# Recognition of a Dehydratase Surface by a Nanobody

A surface made of loops and short helices poses a mixed chemical problem: a partner must cover exposed aromatic and aliphatic side chains without stranding the backbone groups and charges between them. Such a surface on bacterial beta-hydroxyacyl-ACP dehydratase, an enzyme of fatty acid synthesis, was the target for a nanobody (VHH).

Target sequence: MPFSFLDAWTPDGPDSAQGSRTIRPDEDYLSDHFPSFPIMPGVLMVEALVQTARRLLEQESGGHWVLGEAKAVRYGAMVQPGMVLRTTITVKKRTPEGIECKGEGLRDDGETAVSGRFIMRPLRPALSGLESRNTGVEQ

Starting nanobody: QLQLVESGGGLVQAGGSMRLSCAASGSISFDLMGWHRQAPGKQRELVAAIQGDGTFYDDSVKGRFTISRDNTKNTVYLQMNSLKVEDTAVYYCARIPPYDLHKVYWGQGTQVTVSS

Predicted starting complex, target first:
């Protein structure tokens, strides 16, 4: 199983999921981000959204899914140690080339910390020649 | 590289006001931006921070200081009102792009001196 950033996640039908992550005081990045003012970096808030989407998509269709494109990311309230970031993912469009998701991460007090749209894409192994055989890897 | 240039510091009497500016090279629309200060013999401490629409203030400056930003000028401001002698320090602008976990970009600092 790949590294999981989330503490918990649950699907809410085929097109939605929720996740959560508690920010601990001892997390590695906090000593540098900012000095004397530990907050969750934006890139990790986006990672929480992406992992929530990945969990849903891998449960529904199998395979491996990665972030292909982040479109309209906005940051709001800052997430500090002791807070919980709660994510909600909604699938907006499904195509063979990618799945567009809307994501939102909230603090416990209901304030939005991050929102955005992003495209999840299937991770496809490189194949040569005879990939369509009965035992070949596909996708 | 990323460059930060502070301006606006100087000498002011207690009770007065001052605005600091921090001009950045390149867009700051998604960055975590902050003002830190360091008084003589003290550790550098956060005064205020801004990321997106979110702001944070140290308790010692709430109600007196306001951080703001102008994304069209790639500039962050610190409006300081009701200044106290205790606010005397070197003020530093800090910047972390959203894709960084560990690298903080600092300005050279600007001195603020509040006289009684």
């Amino acid at each position: 199983m790949p590294f999981s950033f989330l503490d918990a996640w649950t699907p809410d039908g085929p097109d939605s999921a929720q996740g959560s992550r508690t920010i601990r005081p001892d997390e590695d990045y906090l000593s540098d981000h900012f000095p004397s003012f530990p907050i969750m970096p934006g890139v990790l808030m986006v990672e929480a959204l992406v992992q929530t989407a990945r969990r849903l998509l891998e449960q529904e269709s199998g395979g491996h899914w990665v972030l292909g494109e982040a479109k309209a990311v906005r940051y709001g309230a800052m997430v500090q140690p002791g807070m919980v970031l709660r994510t909600t993912i909604t699938v907006k469009k499904r195509t063979p080339e990618g799945i567009e998701c809307k994501g939102e991460g909230l603090r416990d007090d209901g304030e939005t910390a991050v929102s955005g749209r992003f495209i999840m894409r299937p991770l496809r192994p490189a194949l040569s020649g005879l990939e369509s055989r009965n035992t070949g890897v596909e996708q | 590289q990323l460059q930060l240039v502070e301006s606006g510091g100087g000498l002011v009497q207690a009770g007065g006001s001052m605005r600091l500016s921090c001009a950045a090279s390149g867009s700051i629309s998604f960055d975590l931006m902050g003002w830190h200060r360091q008084a003589p013999g003290k550790q550098r401490e956060l005064v205020a921070a801004i990321q997106g629409d979110g702001t944070f203030y140290d308790d010692s400056v709430k109600g007196r200081f306001t951080i703001s930003r102008d994304n069209t000028k790639n500039t962050v401001y610190l409006q300081m009102n009701s200044l106290k002698v205790e606010d005397t320090a070197v003020y530093y602008c800090a910047r972390i792009p959203p894709y960084d976990l560990h690298k903080v970009y600092w300005g050279q600092g600007t001195q603020v001196t509040v006289s009684s």

All structures and outcomes described here were computed, and none was measured in an experiment. Residues are numbered sequentially along each chain, not by an antibody convention. Substitutions always refer to the binder, and each variant was built from and compared with the reference, the best design up to that point.

## The hydrophobic patch and its borders

In the starting design, binder L32 in CDR1 lay against target F34 and I39, and binder I96 in CDR3 against target H33 and F34. The variant L32A+I96H left predicted affinity about the same, and the reference was retained. The alanine met target H33 and F34, while the histidine kept both ring contacts and hydrogen-bonded to the backbone of target D32. Binder Q51 gained a hydrogen bond to target H33, but binder H36 and A94 lost contact with target F34. Polar gains may have offset the lost packing.

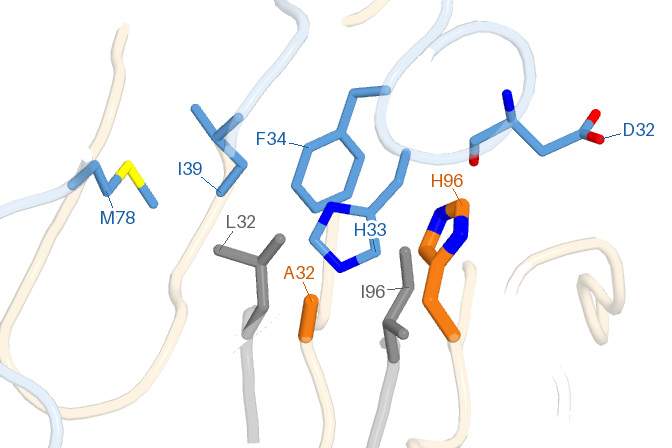
I96H and L32A near target D32, H33, F34, I39 and M78, with old side chains gray, new ones orange and target residues blue. Throughout, dashed lines are the polar contacts of just the one model drawn; the text counts only contacts that most of the models share.

M33A+A49M+L101Q altered a methionine that grazed target F34, an alanine resting on target F37, and a CDR3 leucine nestled among target P41, V43 and L44. The calculation disfavored it and gave no reliable pose. A polar amide may have suited the leucine's nonpolar site poorly, or the new methionine may have crowded F37.

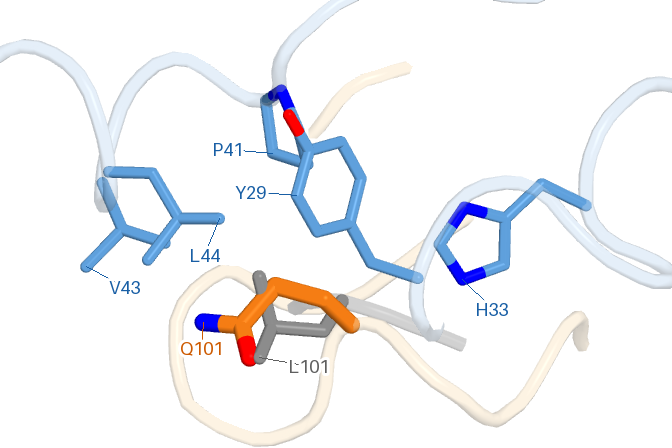
L101Q beside target Y29, H33, P41, V43 and L44.

L32Y+G52T enlarged both the leucine touching target F34 and I39 and a CDR2 glycine at the edge of target Y75. Predicted affinity decreased. The new contacts could not be established, although crowding at either position was plausible.

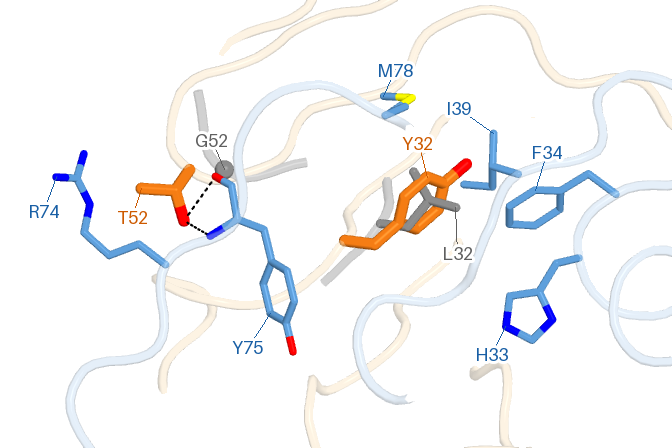
L32Y and G52T with target H33, F34, I39, R74, Y75 and M78.

## CDR2 and the neighboring loops

Binder G54 lightly brushed target G76 and M78, while binder F56 leaned on target F37. G54R+F56M was a poorer predicted binder, with no well-defined placement. Losing an aromatic pairing could have been responsible, as could forcing a long, charged side chain into a glycine position.

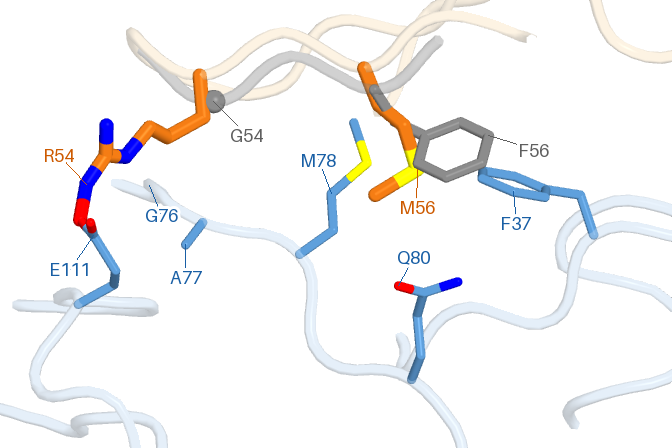
G54R and F56M near target F37, G76, M78 and Q80.

F30S+G34A+G54L removed a ring that contacted target Y75 and added side chains to two glycines, one skimming target F34 and the other target G76 and M78. The combination was predicted to impair binding. Its geometry was uncertain, so lost aromatic contact could not be distinguished from lost backbone freedom.

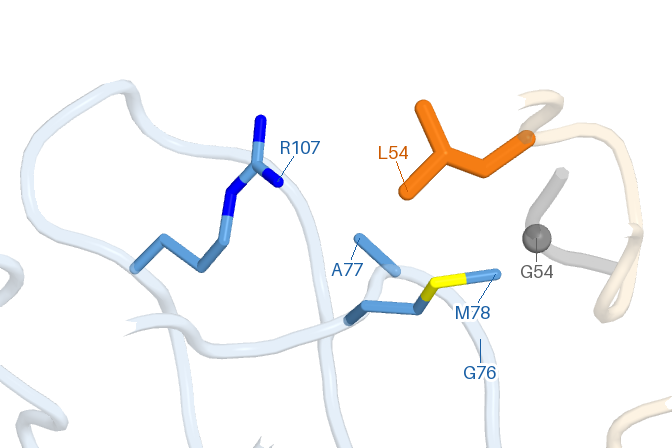
G54L with target G76, A77, M78 and R107.

Binder D53 formed a salt bridge with target R74 and a main-chain hydrogen bond with target Y75. Binder H102 touched target D28 and Y29 and hydrogen-bonded to target D32. D53E+I96L+H102R changed both, along with the isoleucine on target H33 and F34, and was disfavored by the calculation. No dependable complex emerged. Arginine might seem suited to acidic neighbors, but its reach and hydrogen-bonding geometry differ from those of histidine.

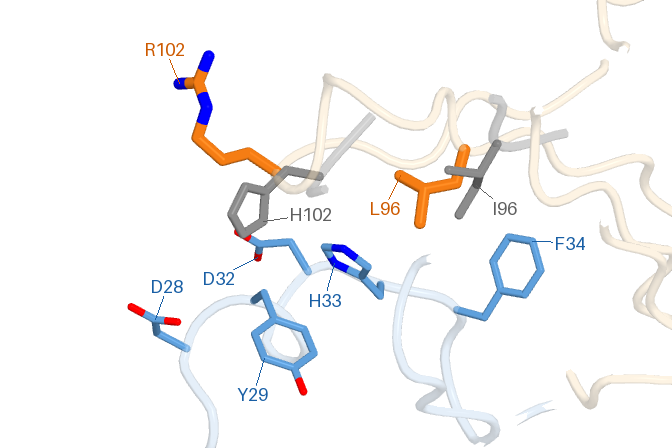
H102R and I96L beside target D28, Y29, D32, H33 and F34.

Q51L+D53W put hydrophobic groups in place of the glutamine lying on target Y75 and the aspartate paired with target R74. Predicted affinity fell, and the pose was unresolved. Tryptophan could not have preserved the salt bridge, which may have contributed.

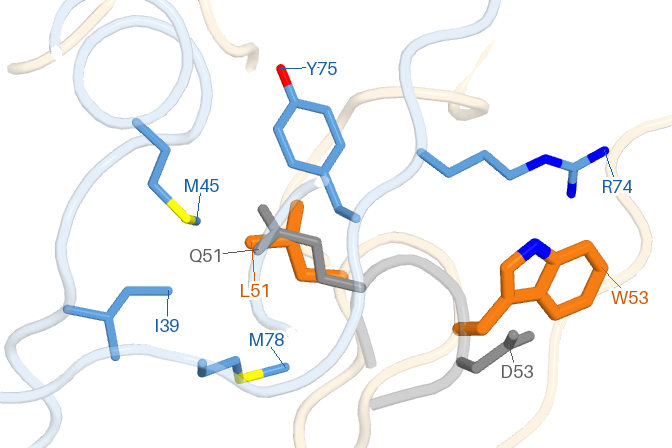
Q51L and D53W among target I39, M45, R74, Y75 and M78.

## CDR3 and the interface margins

G54I+H102N replaced the glycine bordering target G76 and M78 and the histidine beside target D28, Y29 and D32. This was a poorer predicted binder that could not be placed reliably. Branched isoleucine may have strained CDR2, or asparagine may have failed to reproduce the histidine's contacts.

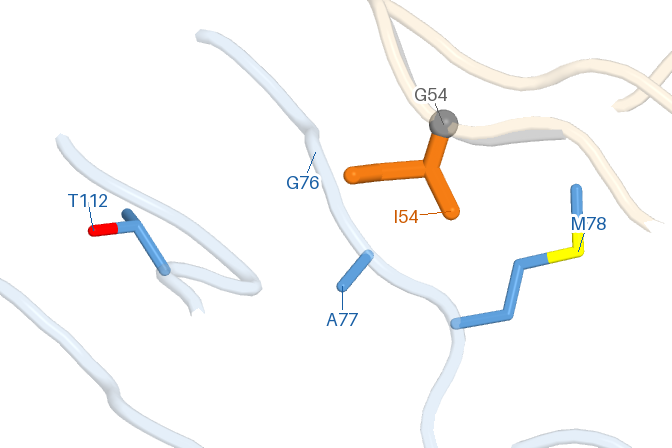
G54I, overlaid on the reference pose, near target G76, A77, M78 and T112.

Y99F+L101N removed a hydroxyl from a residue in marginal contact with target V43 and exchanged the leucine at target P41, V43 and L44 for an amide. The calculation disfavored the pair without settling on a structure. As with glutamine at position 101, a polarity mismatch was a reasonable inference, though neither amide was examined alone.

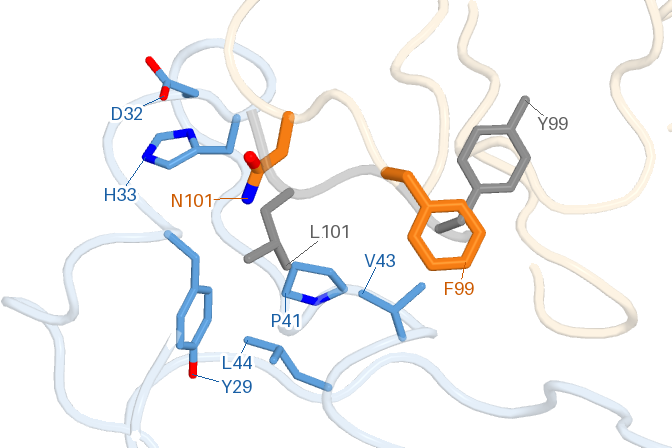
L101N and Y99F with target Y29, D32, H33, P41, V43 and L44.

L32D+G52A+T55N affected the leucine against target F34 and I39 and two residues that only grazed target Y75 and M78, respectively. It was predicted to impair binding, and its contacts remained unknown. Stripping water from a carboxylate beside nonpolar groups would probably have been costly.

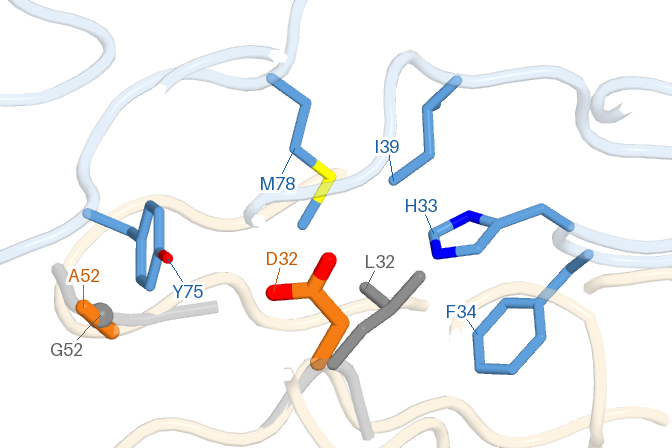
L32D and G52A, overlaid on the reference pose, with target H33, F34, I39, Y75 and M78.

## The surface between target H33 and Y75

Q51E+I96L, still made on the starting design, charged the residue against target Y75 and moved the branch point of the one against target H33 and F34. Predicted affinity increased greatly, and this variant became the reference.

The nanobody shifted on the surface. Binder E51 kept its contact with target Y75 and hydrogen-bonded to the backbone of target G42, while binder L96 rested on target H33 and P41. Binder L32 and H36 traded target F34 for F37, with H36 also bonding to the backbone of target S36. Binder F30 left target Y75.

Target G42 lay at the start of a helix, where exposed backbone NH groups often welcome a carboxylate, and this may have stabilized the new pose. Neither substitution was isolated, however, and I96L had also appeared in a disfavored combination.

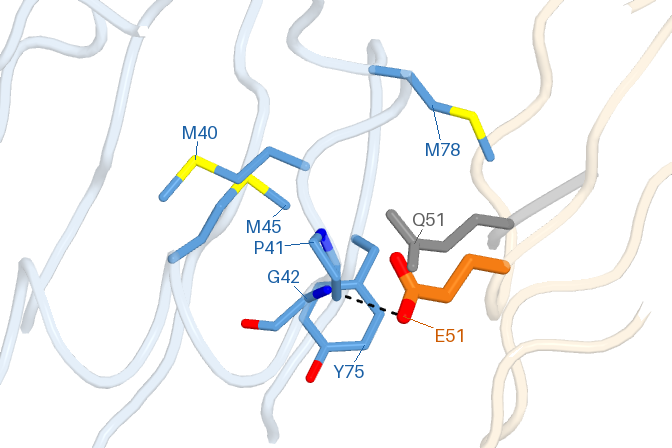
Q51E near target M40, P41, G42, M45, Y75 and M78.

In the new reference, binder E51 engaged target G42 and Y75, binder D53 now only brushed Y75, and binder L101 still sat among target P41, V43 and L44. E51Q+D53K+L101W was a far poorer predicted binder, with no trustworthy pose. Neutralizing the glutamate, bringing lysine near target R74 and overfilling the leucine's site were all possible causes.

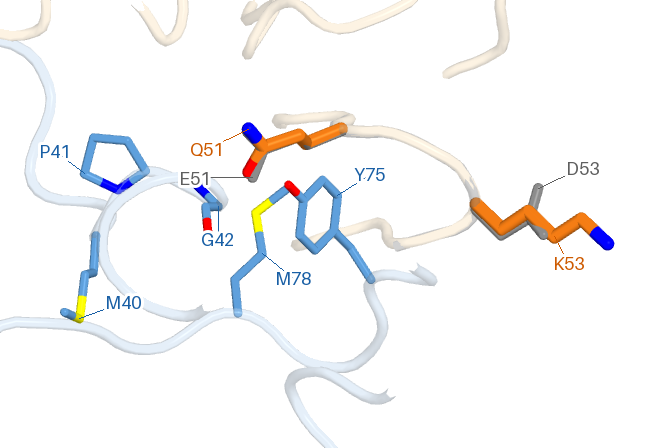
E51Q and D53K, overlaid on the reference pose, beside target M40, P41, G42, Y75 and M78.

L32T+D53Y+P98A changed the leucine now contacting target F37, I39 and M78, plus residues lightly touching target Y75 and V43. Predicted affinity dropped sharply. No clear structure explained the drop, but the smaller, more polar threonine may have covered the hydrophobic patch inadequately.

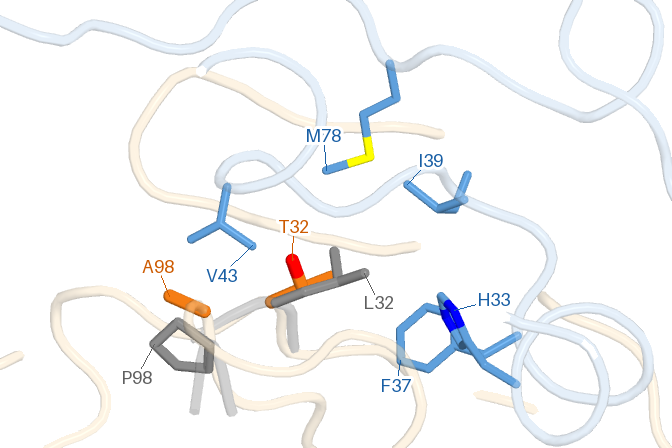
L32T and P98A, overlaid on the reference pose, with target H33, F37, I39, V43 and M78.

Binder T55 skirted target G76 and M78, binder R95 scarcely reached target F37, and binder L96 fitted against target H33 and P41. T55Y+R95L+L96F was strongly disfavored by the calculation, leaving the binding geometry undefined. Phenylalanine may have been too bulky at position 96, although either accompanying substitution could have disturbed its own loop.

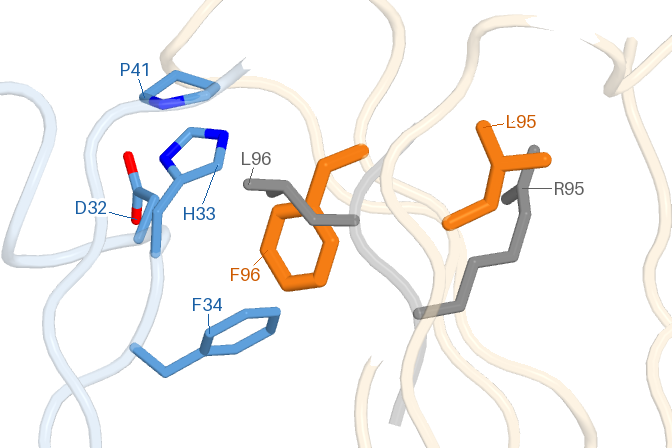
L96F and R95L near target D32, H33, F34 and P41.

## The rim near target R74 and V43

F30G+D53E+P98H involved a phenylalanine with no persistent target contact, the aspartate grazing target Y75 and the proline grazing target V43. It was predicted to improve binding and became the reference. Binder E53 formed a salt bridge with target R74, whereas binder G30 made no steady contact and H98 remained marginal. Glutamate's extra methylene probably let the charge reach R74 from the shifted pose. Its contribution was not isolated, and D53E had been part of a disfavored variant of the starting design, so any benefit may have depended on context.

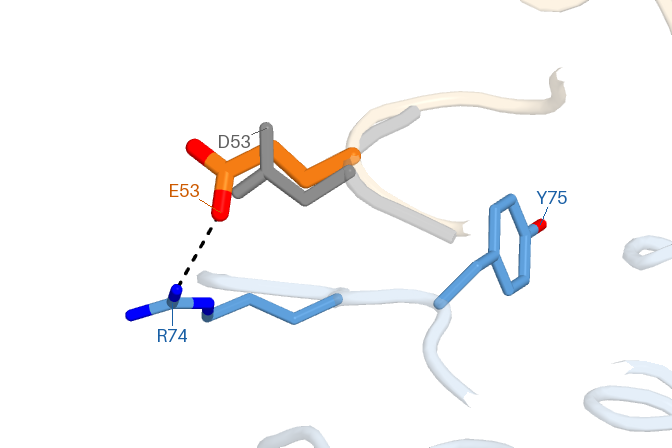
D53E with target R74 and Y75.

G52I+E53R+L101F replaced the glycine bordering target Y75, the glutamate paired with target R74 and the leucine on target P41, V43 and L44. Predicted affinity decreased greatly, and the reference was kept. No credible pose was obtained, but repulsion between arginines and crowding by the two larger hydrophobic residues were plausible liabilities.

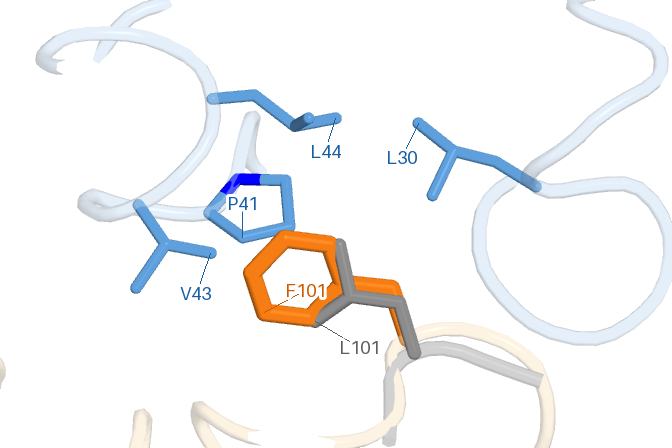
L101F, overlaid on the reference pose, among target L30, P41, V43 and L44.

## The assembled interface

The best design overall carried F30G+Q51E+D53E+I96L+P98H. It was a far better predicted binder than the starting nanobody, and its interface was modelled with moderate confidence.

Final nanobody: QLQLVESGGGLVQAGGSMRLSCAASGSISGDLMGWHRQAPGKQRELVAAIEGEGTFYDDSVKGRFTISRDNTKNTVYLQMNSLKVEDTAVYYCARLPHYDLHKVYWGQGTQVTVSS

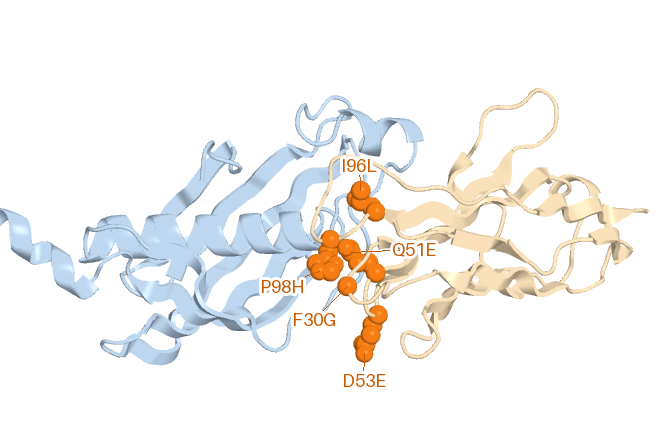
The whole final complex, with the target pale blue, the binder pale orange and side chains that differ from the start as orange spheres.

The predictions favored a hydrophobic contact surface supported by well-placed acidic groups. Medium-sized aliphatic side chains suited three binder positions: L32 against target F37, I39 and M78, L96 against target H33 and P41, and L101 against target P41, V43 and L44. Binder H36, L46, A49, A94 and V104 also surrounded target F37, while aromatic binder F56 covered target I39, M78 and Q80. Glutamate was preferred at binder position 51, facing the target G42 backbone, and at 53, facing target R74. Glycine remained the best-supported choice at binder positions 52 and 54, the latter sharing a main-chain hydrogen bond with target Y75.

Because substitutions always came in groups, the warnings for single positions remained inferences. The predictions argued against amides or large rings at binder position 101, phenylalanine at 96, positive or aromatic residues at 53, added side chains at 52 and 54, and aspartate, threonine or tyrosine at 32.